# A nanobody interface with sensory transduction protein regX3

The target was sensory transduction protein regX3 from Oscillospiraceae, possibly a single domain of it. All complex structures were predicted, and every effect on binding was computed from them rather than measured.

Target sequence: MALPPREYELLLCLMRNKGQVLRREQLLDKVWGIDFEGGDRAVDGRIKVLRAALGPAGKQIRTVFKVGYKLEEGAHG

Starting nanobody: DVQLVESGGGLVQPGGSLRLSCAASESISSVELSAWYRQGPGEQRELVAVIADDDNTMYADSVKGRFTISRDNAKNMVYLLMSNLRPEDTAVYYCNRDLRPPWGQGTQVTVSS

Backbone model:
Amino acid sequence: MALPPREYELLLCLMRNKGQVLRREQLLDKVWGIDFEGGDRAVDGRIKVLRAALGPAGKQIRTVFKVGYKLEEGAHG
Amino acid sequence: DVQLVESGGGLVQPGGSLRLSCAASESISSVELSAWYRQGPGEQRELVAVIADDDNTMYADSVKGRFTISRDNAKNMVYLLMSNLRPEDTAVYYCNRDLRPPWGQGTQVTVSS
């Protein structure tokens, strides 16, 4: 399954910052751009879509309550 | 534009190992995400592993701990090391650049007792 552009950029951002919590505002700025007029809840909807597109692997994208999201450190293969 | 050629598949017994290779016709140093997908008979193509340009990785839960994705920018290669293979890993495996088309022909992996 190909990842749509917005979800692609979101995943790339999370992977480049794996293990670090990214605030919703940071994700908005990086993925939507600093001039985006919508609220930070736009991030929540895209995370939901991204998790679905990744299937079971999507669970590795963790919600950090009241802060934002992070990609958990995974087990080494 | 870019051509991807998968190789390294084959017939292997359960518990066995294989290393898949993906050769790219252009440099992969500018590729942000490299990935492996697989498609079993009558199934949809599913994501198996992803590696970012800083070598951070992500794996499907079904393969975590058994498969390792890696890359070698100098050789323009992406690899998938598969160990402890199971029959449910039987599929055509595709490498992918930046999680979008086009797709190559893939390489068949068959795990059978």

Numbering runs sequentially along each chain, not by an antibody scheme.

The starting design sat against the target helix bearing Tyr8, Leu11, Leu12, Met15 and Arg16. Binder Leu33 in CDR1 and Val50, Ala52 and Met58 in CDR2 made nonpolar contacts there, while Glu32 and Asp53 formed salt bridges with target Arg16. CDR2 also hydrogen-bonded to target Met15, Lys18 and Gln60, and CDR3 met target Leu3 and Tyr8. Each variant was made from, and compared with, the working design, the best one up to that point.

## The CDR2 and CDR3 edges

Serine in place of binder Thr57 left the predicted ranking about level, and was not kept. The hydrogen bond to target Lys18 came from the backbone and survived, suggesting that threonine's methyl group contributed little.

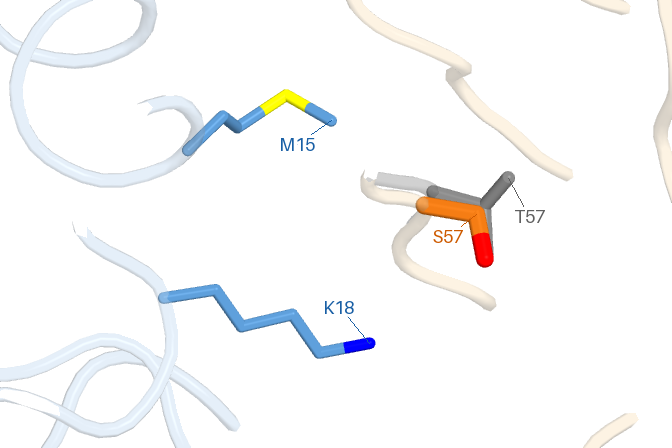
Serine in place of Thr57 near target Met15 and Lys18, with the old side chain gray, the new one orange and target residues blue. Dashes in these pictures mark polar contacts in a single prediction; only those that persist from model to model count as bonds in the text.

Aspartate in place of binder Asn56 was predicted to be harmful. Asparagine had hydrogen-bonded to the backbone of target Met15 and rested against Lys18. Aspartate cannot donate such a bond and adds a negative charge, but the variant could not be placed reliably, so the cause remained uncertain.

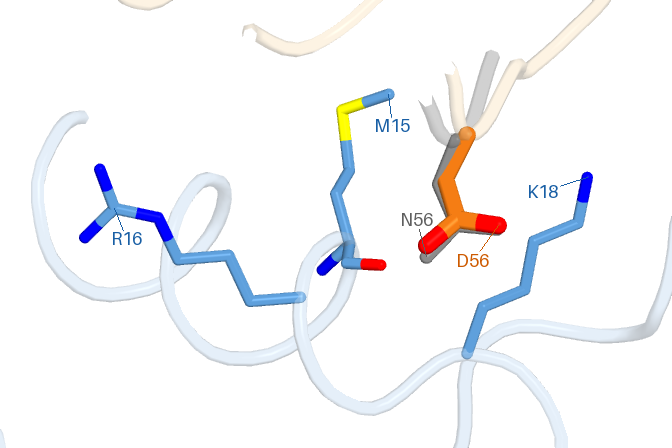
Aspartate in place of Asn56, with target Met15, Arg16 and Lys18.

Isoleucine in place of Leu99 in CDR3 was predicted to be harmless but no better, so leucine stayed. The backbone hydrogen bond and packing with target Leu3 persisted, and the lost contact with Tyr8 apparently mattered little.

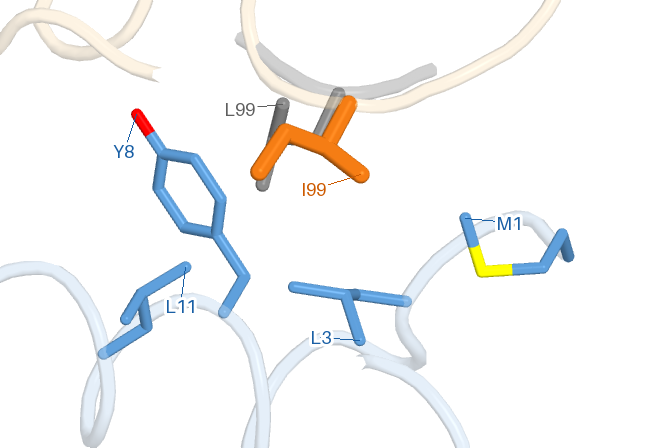
Isoleucine in place of Leu99, with target Met1, Leu3, Tyr8 and Leu11.

Asparagine in place of Asp54 in CDR2 was expected to enhance affinity and entered the working design. Aspartate had only grazed target Met15 and Arg16, whereas asparagine lay against Arg16 and hydrogen-bonded to its backbone. An amide can donate to a backbone carbonyl, which probably suited this spot better than a carboxylate did.

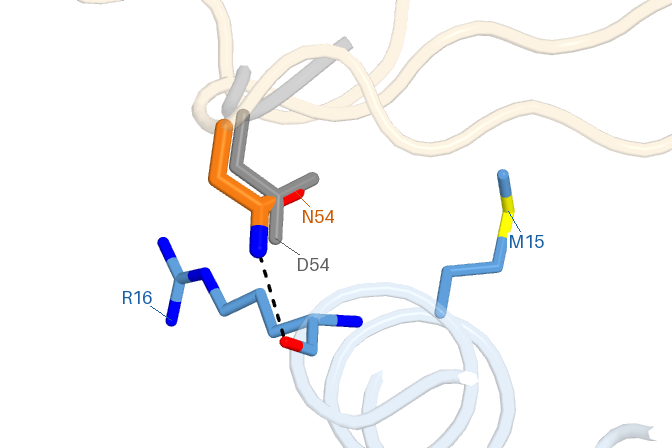
Asparagine in place of Asp54, with target Met15 and Arg16.

Tyrosine in place of Asp98 in CDR3 came out ahead in the prediction and was carried forward. The local contacts did not explain this: a hydrogen bond to target Tyr8 gave way to glancing contact with Leu3 and Tyr8. The benefit may have arisen elsewhere, as binder Met58 reached target Leu71 and binder Arg100 reached Ala2.

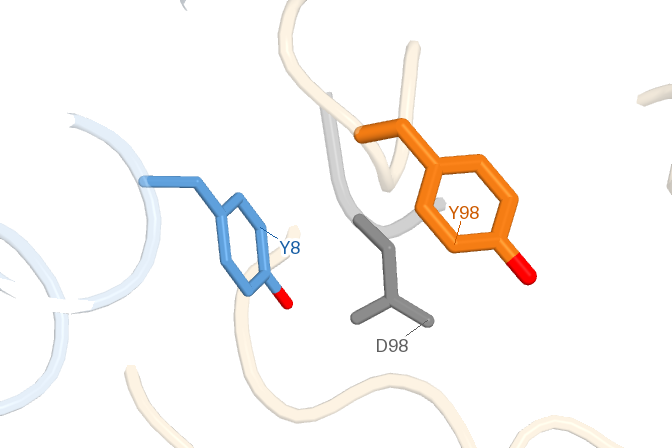
Tyrosine in place of Asp98, with target Tyr8.

## The nonpolar face of the helix

With phenylalanine in place of binder Leu33, the variant ranked lower. Both side chains touched target Tyr8, Leu11, Leu12 and Met15, but the backbone hydrogen bond from position 33 to Tyr8 disappeared. The larger ring may have disturbed an already close fit.

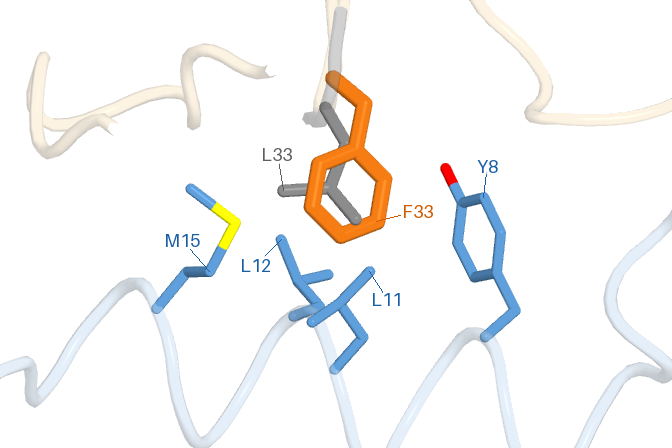
Phenylalanine in place of Leu33, with target Tyr8, Leu11, Leu12 and Met15.

Phenylalanine in place of binder Val50 was expected to reduce affinity. The ring reached beyond target Met15 to Leu11 and Leu54, while binder Met58 lost its own contact with that Leu54. The added bulk seemed to displace a neighbor rather than fill empty space.

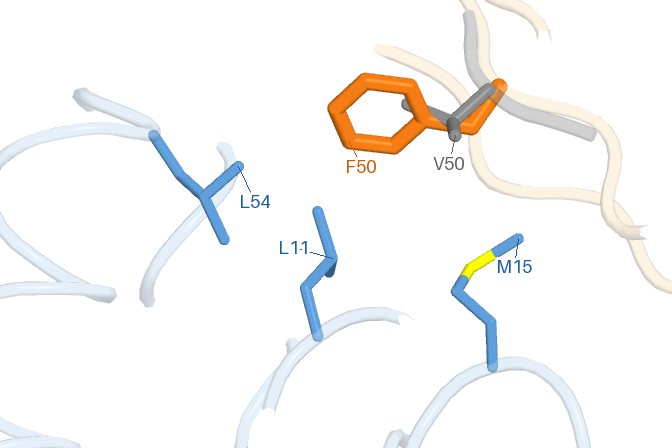
Phenylalanine in place of Val50, with target Leu11, Met15 and Leu54.

## Around target Arg16 and Lys18

A variant with leucine in place of binder Asp53 and aspartate in place of both Asn56 and Tyr59 fell far behind in the prediction. Target Arg16 lost its salt bridges to positions 53 and 32 and its hydrogen bond to Asn54. Position 56 no longer bonded to target Met15, though position 59 kept its backbone bond to Gln60. The polar network had largely come apart, but the blame could not be divided among the substitutions.

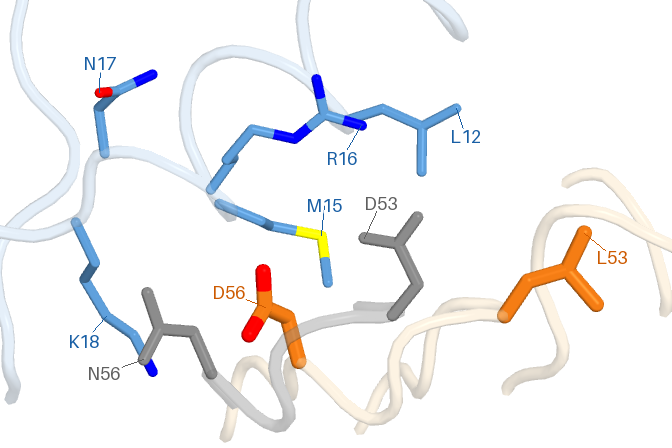
Aspartate in place of Asn56 and leucine in place of Asp53, with target Leu12, Met15, Arg16, Asn17 and Lys18.

Histidine in place of binder Asn54 was predicted to be very harmful. It made no lasting target contact, and the hydrogen bonds from positions 54 and 56 to the backbone of target Arg16 and Met15 vanished. Although polar, the ring probably could not reproduce the amide's geometry.

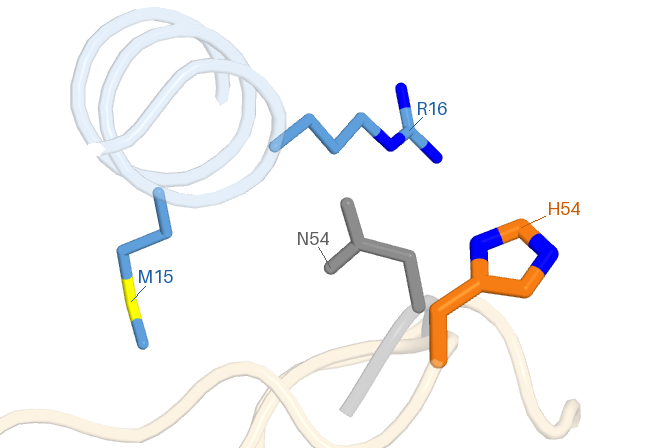
Histidine in place of Asn54, with target Met15 and Arg16.

Tryptophan in place of binder Asn54, together with methionine in place of both Asn56 and Thr57, ranked far lower. Tryptophan found no stable partner, and Met56 lay on target Met15 and Arg16 without a hydrogen bond. Binder Glu32 also lost its salt bridge. Together, these greasier side chains appeared to be poor replacements for the polar ones.

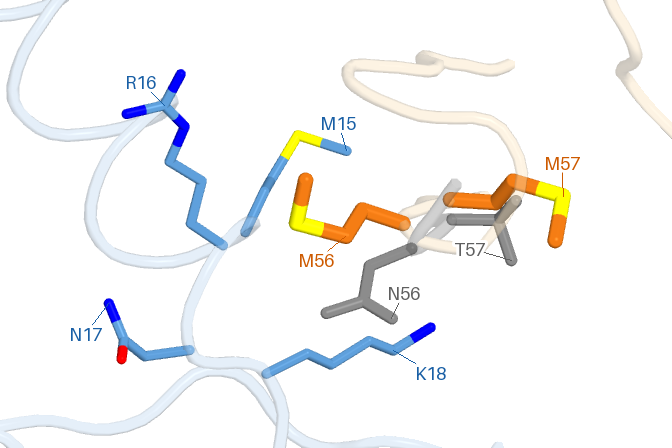
Methionine in place of Asn56 and Thr57, with target Met15, Arg16, Asn17 and Lys18.

## CDR1 and its partner loops

Glutamate in place of binder Leu33 was expected to reduce affinity sharply. The binder shifted, and Glu33 paired with target Arg16 while Glu32 lost that pairing. Of leucine's packing partners, only Leu12 remained. A charge evidently could not stand in for leucine on this nonpolar patch.

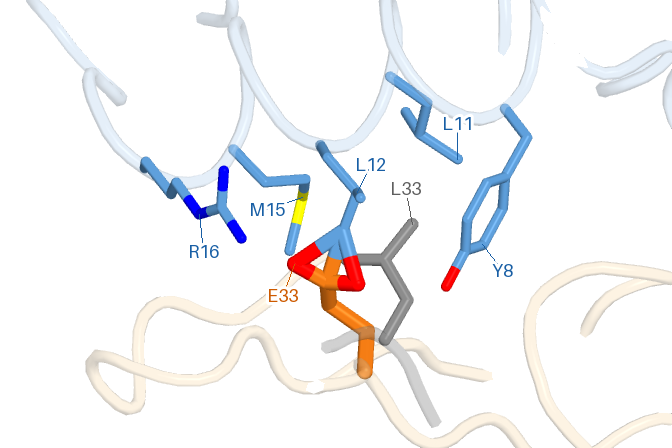
Glutamate in place of Leu33, with target Tyr8, Leu11, Leu12, Met15 and Arg16.

Aspartate in place of binder Ser29, isoleucine in place of Val31 and tryptophan in place of Thr57 were jointly predicted to be helpful, and all entered the working design. Positions 29 and 31 had no persistent target contact before or after. Trp57 kept the backbone bond to target Lys18 and added packing against Lys18 and Glu73. Its broad ring was a plausible source of the gain, but it was not tested alone.

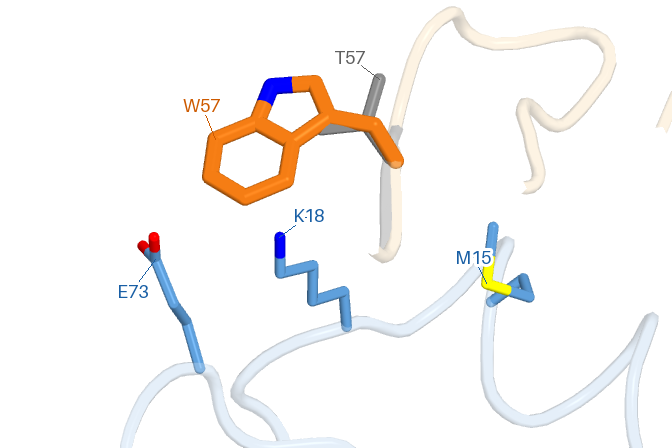
Tryptophan in place of Thr57, with target Met15, Lys18 and Glu73.

The combination of glutamine in place of binder Glu32, histidine in place of Tyr98 and glutamine in place of Arg100 came out far behind in the prediction. Gln32 still bonded to target Tyr8 and avoided the like charge of Glu9, but gave up the Arg16 salt bridge. His98 stayed against Tyr8, and Gln100 traded contact with Ala2 for a hydrogen bond to the Leu3 backbone. The missing salt bridge was one possible cause.

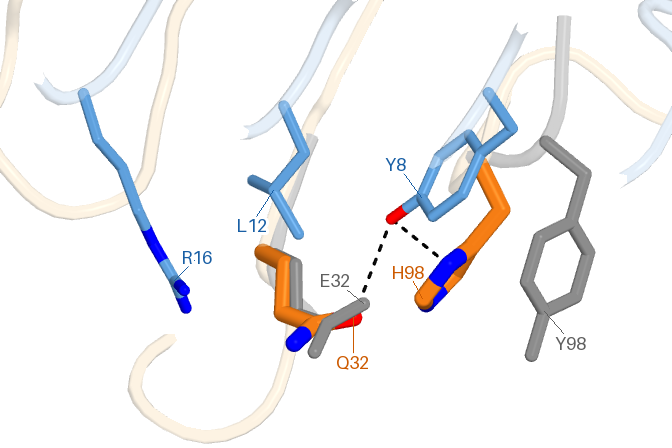
Glutamine in place of Glu32 and histidine in place of Tyr98, with target Tyr8, Leu12 and Arg16.

## CDR2 beside target Met15

Proline in place of binder Ala52, glycine in place of Tyr59 and serine in place of Arg97 together ranked far lower. Each position kept its contacts, but binder Glu32 lost its bond to target Tyr8, Leu33 left Met15, and Asn54 released Arg16. Since proline restricts a backbone and glycine loosens it, the loop's shape may have changed.

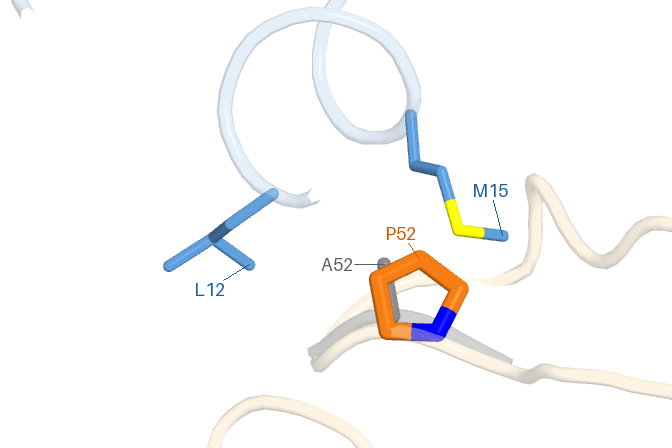
Proline in place of Ala52, with target Leu12 and Met15.

Arginine in place of binder Asn56 made little difference to the prediction and was not adopted. It still leaned on target Lys18 but lacked the hydrogen bond to Met15. That bond therefore seemed dispensable, and aspartate's earlier penalty may have owed more to its negative charge.

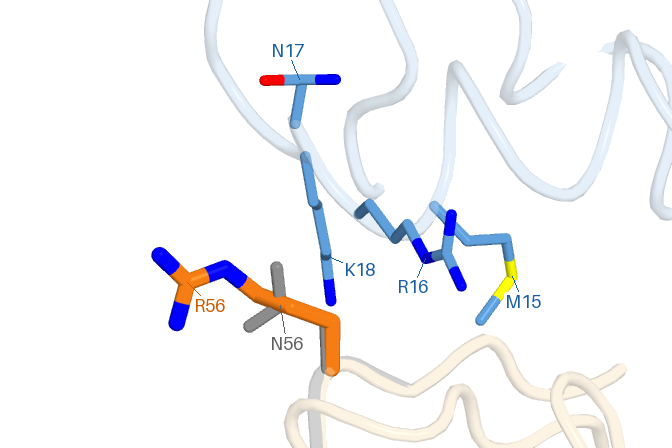
Arginine in place of Asn56, with target Met15, Arg16, Asn17 and Lys18.

Leucine in place of binder Asn54 was expected to reduce affinity greatly. Though similar in size, leucine could not hydrogen-bond to target Arg16 and held no lasting contact. Binder Asn56 and Trp57 also stopped packing against target Lys18, suggesting that the amide helped seat the whole loop.

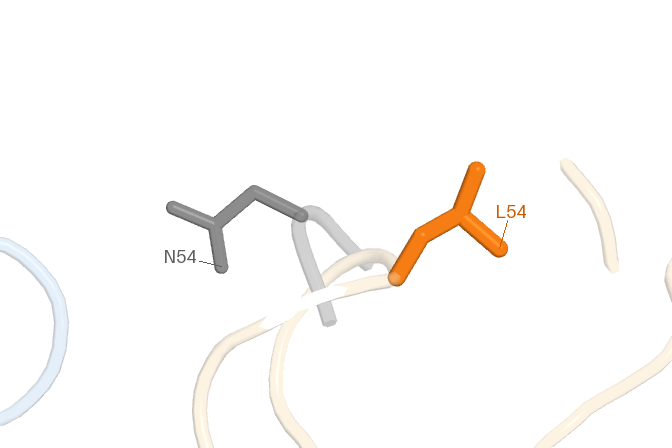
Leucine in place of Asn54, with the previous binder overlaid on the new pose and no target residue near enough to draw.

## The whole interface

The best design overall carried Asp29, Ile31, Asn54, Trp57 and Tyr98. It ranked far higher than the start, with a confidently predicted interface.

Final nanobody: DVQLVESGGGLVQPGGSLRLSCAASESIDSIELSAWYRQGPGEQRELVAVIADNDNWMYADSVKGRFTISRDNAKNMVYLLMSNLRPEDTAVYYCNRYLRPPWGQGTQVTVSS

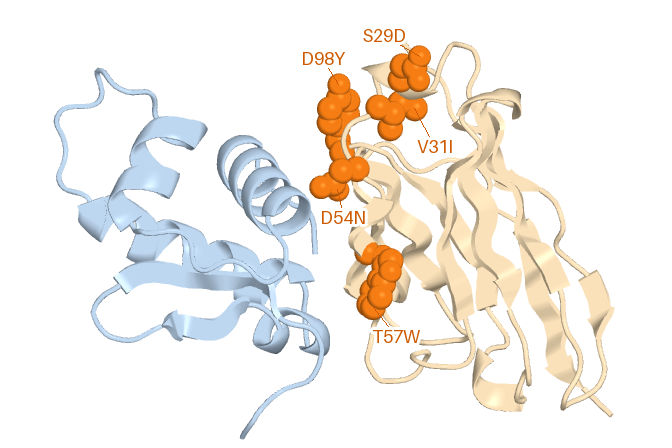
The final complex, with the target pale blue, the binder pale orange and side chains that differ from the start as orange spheres.

The predictions favored modest nonpolar side chains against target Tyr8, Leu11, Leu12 and Met15, namely binder Leu33 and Val50, alongside Ala52 and Met58. Around target Arg16 they favored a small amide at binder position 54, with acidic Glu32 and Asp53, although those acids were replaced only in combinations. The edges had room for aromatics: Tyr98 near target Tyr8 and, less certainly, Trp57 against Lys18 and Glu73. Binder positions 57, 59 and 99 supplied backbone hydrogen bonds that survived side-chain changes.

The predictions argued against phenylalanine at binder positions 33 and 50, an acid at 33 or 56, a ring or nonpolar side chain at 54, and combinations that cost target Arg16 its polar partners.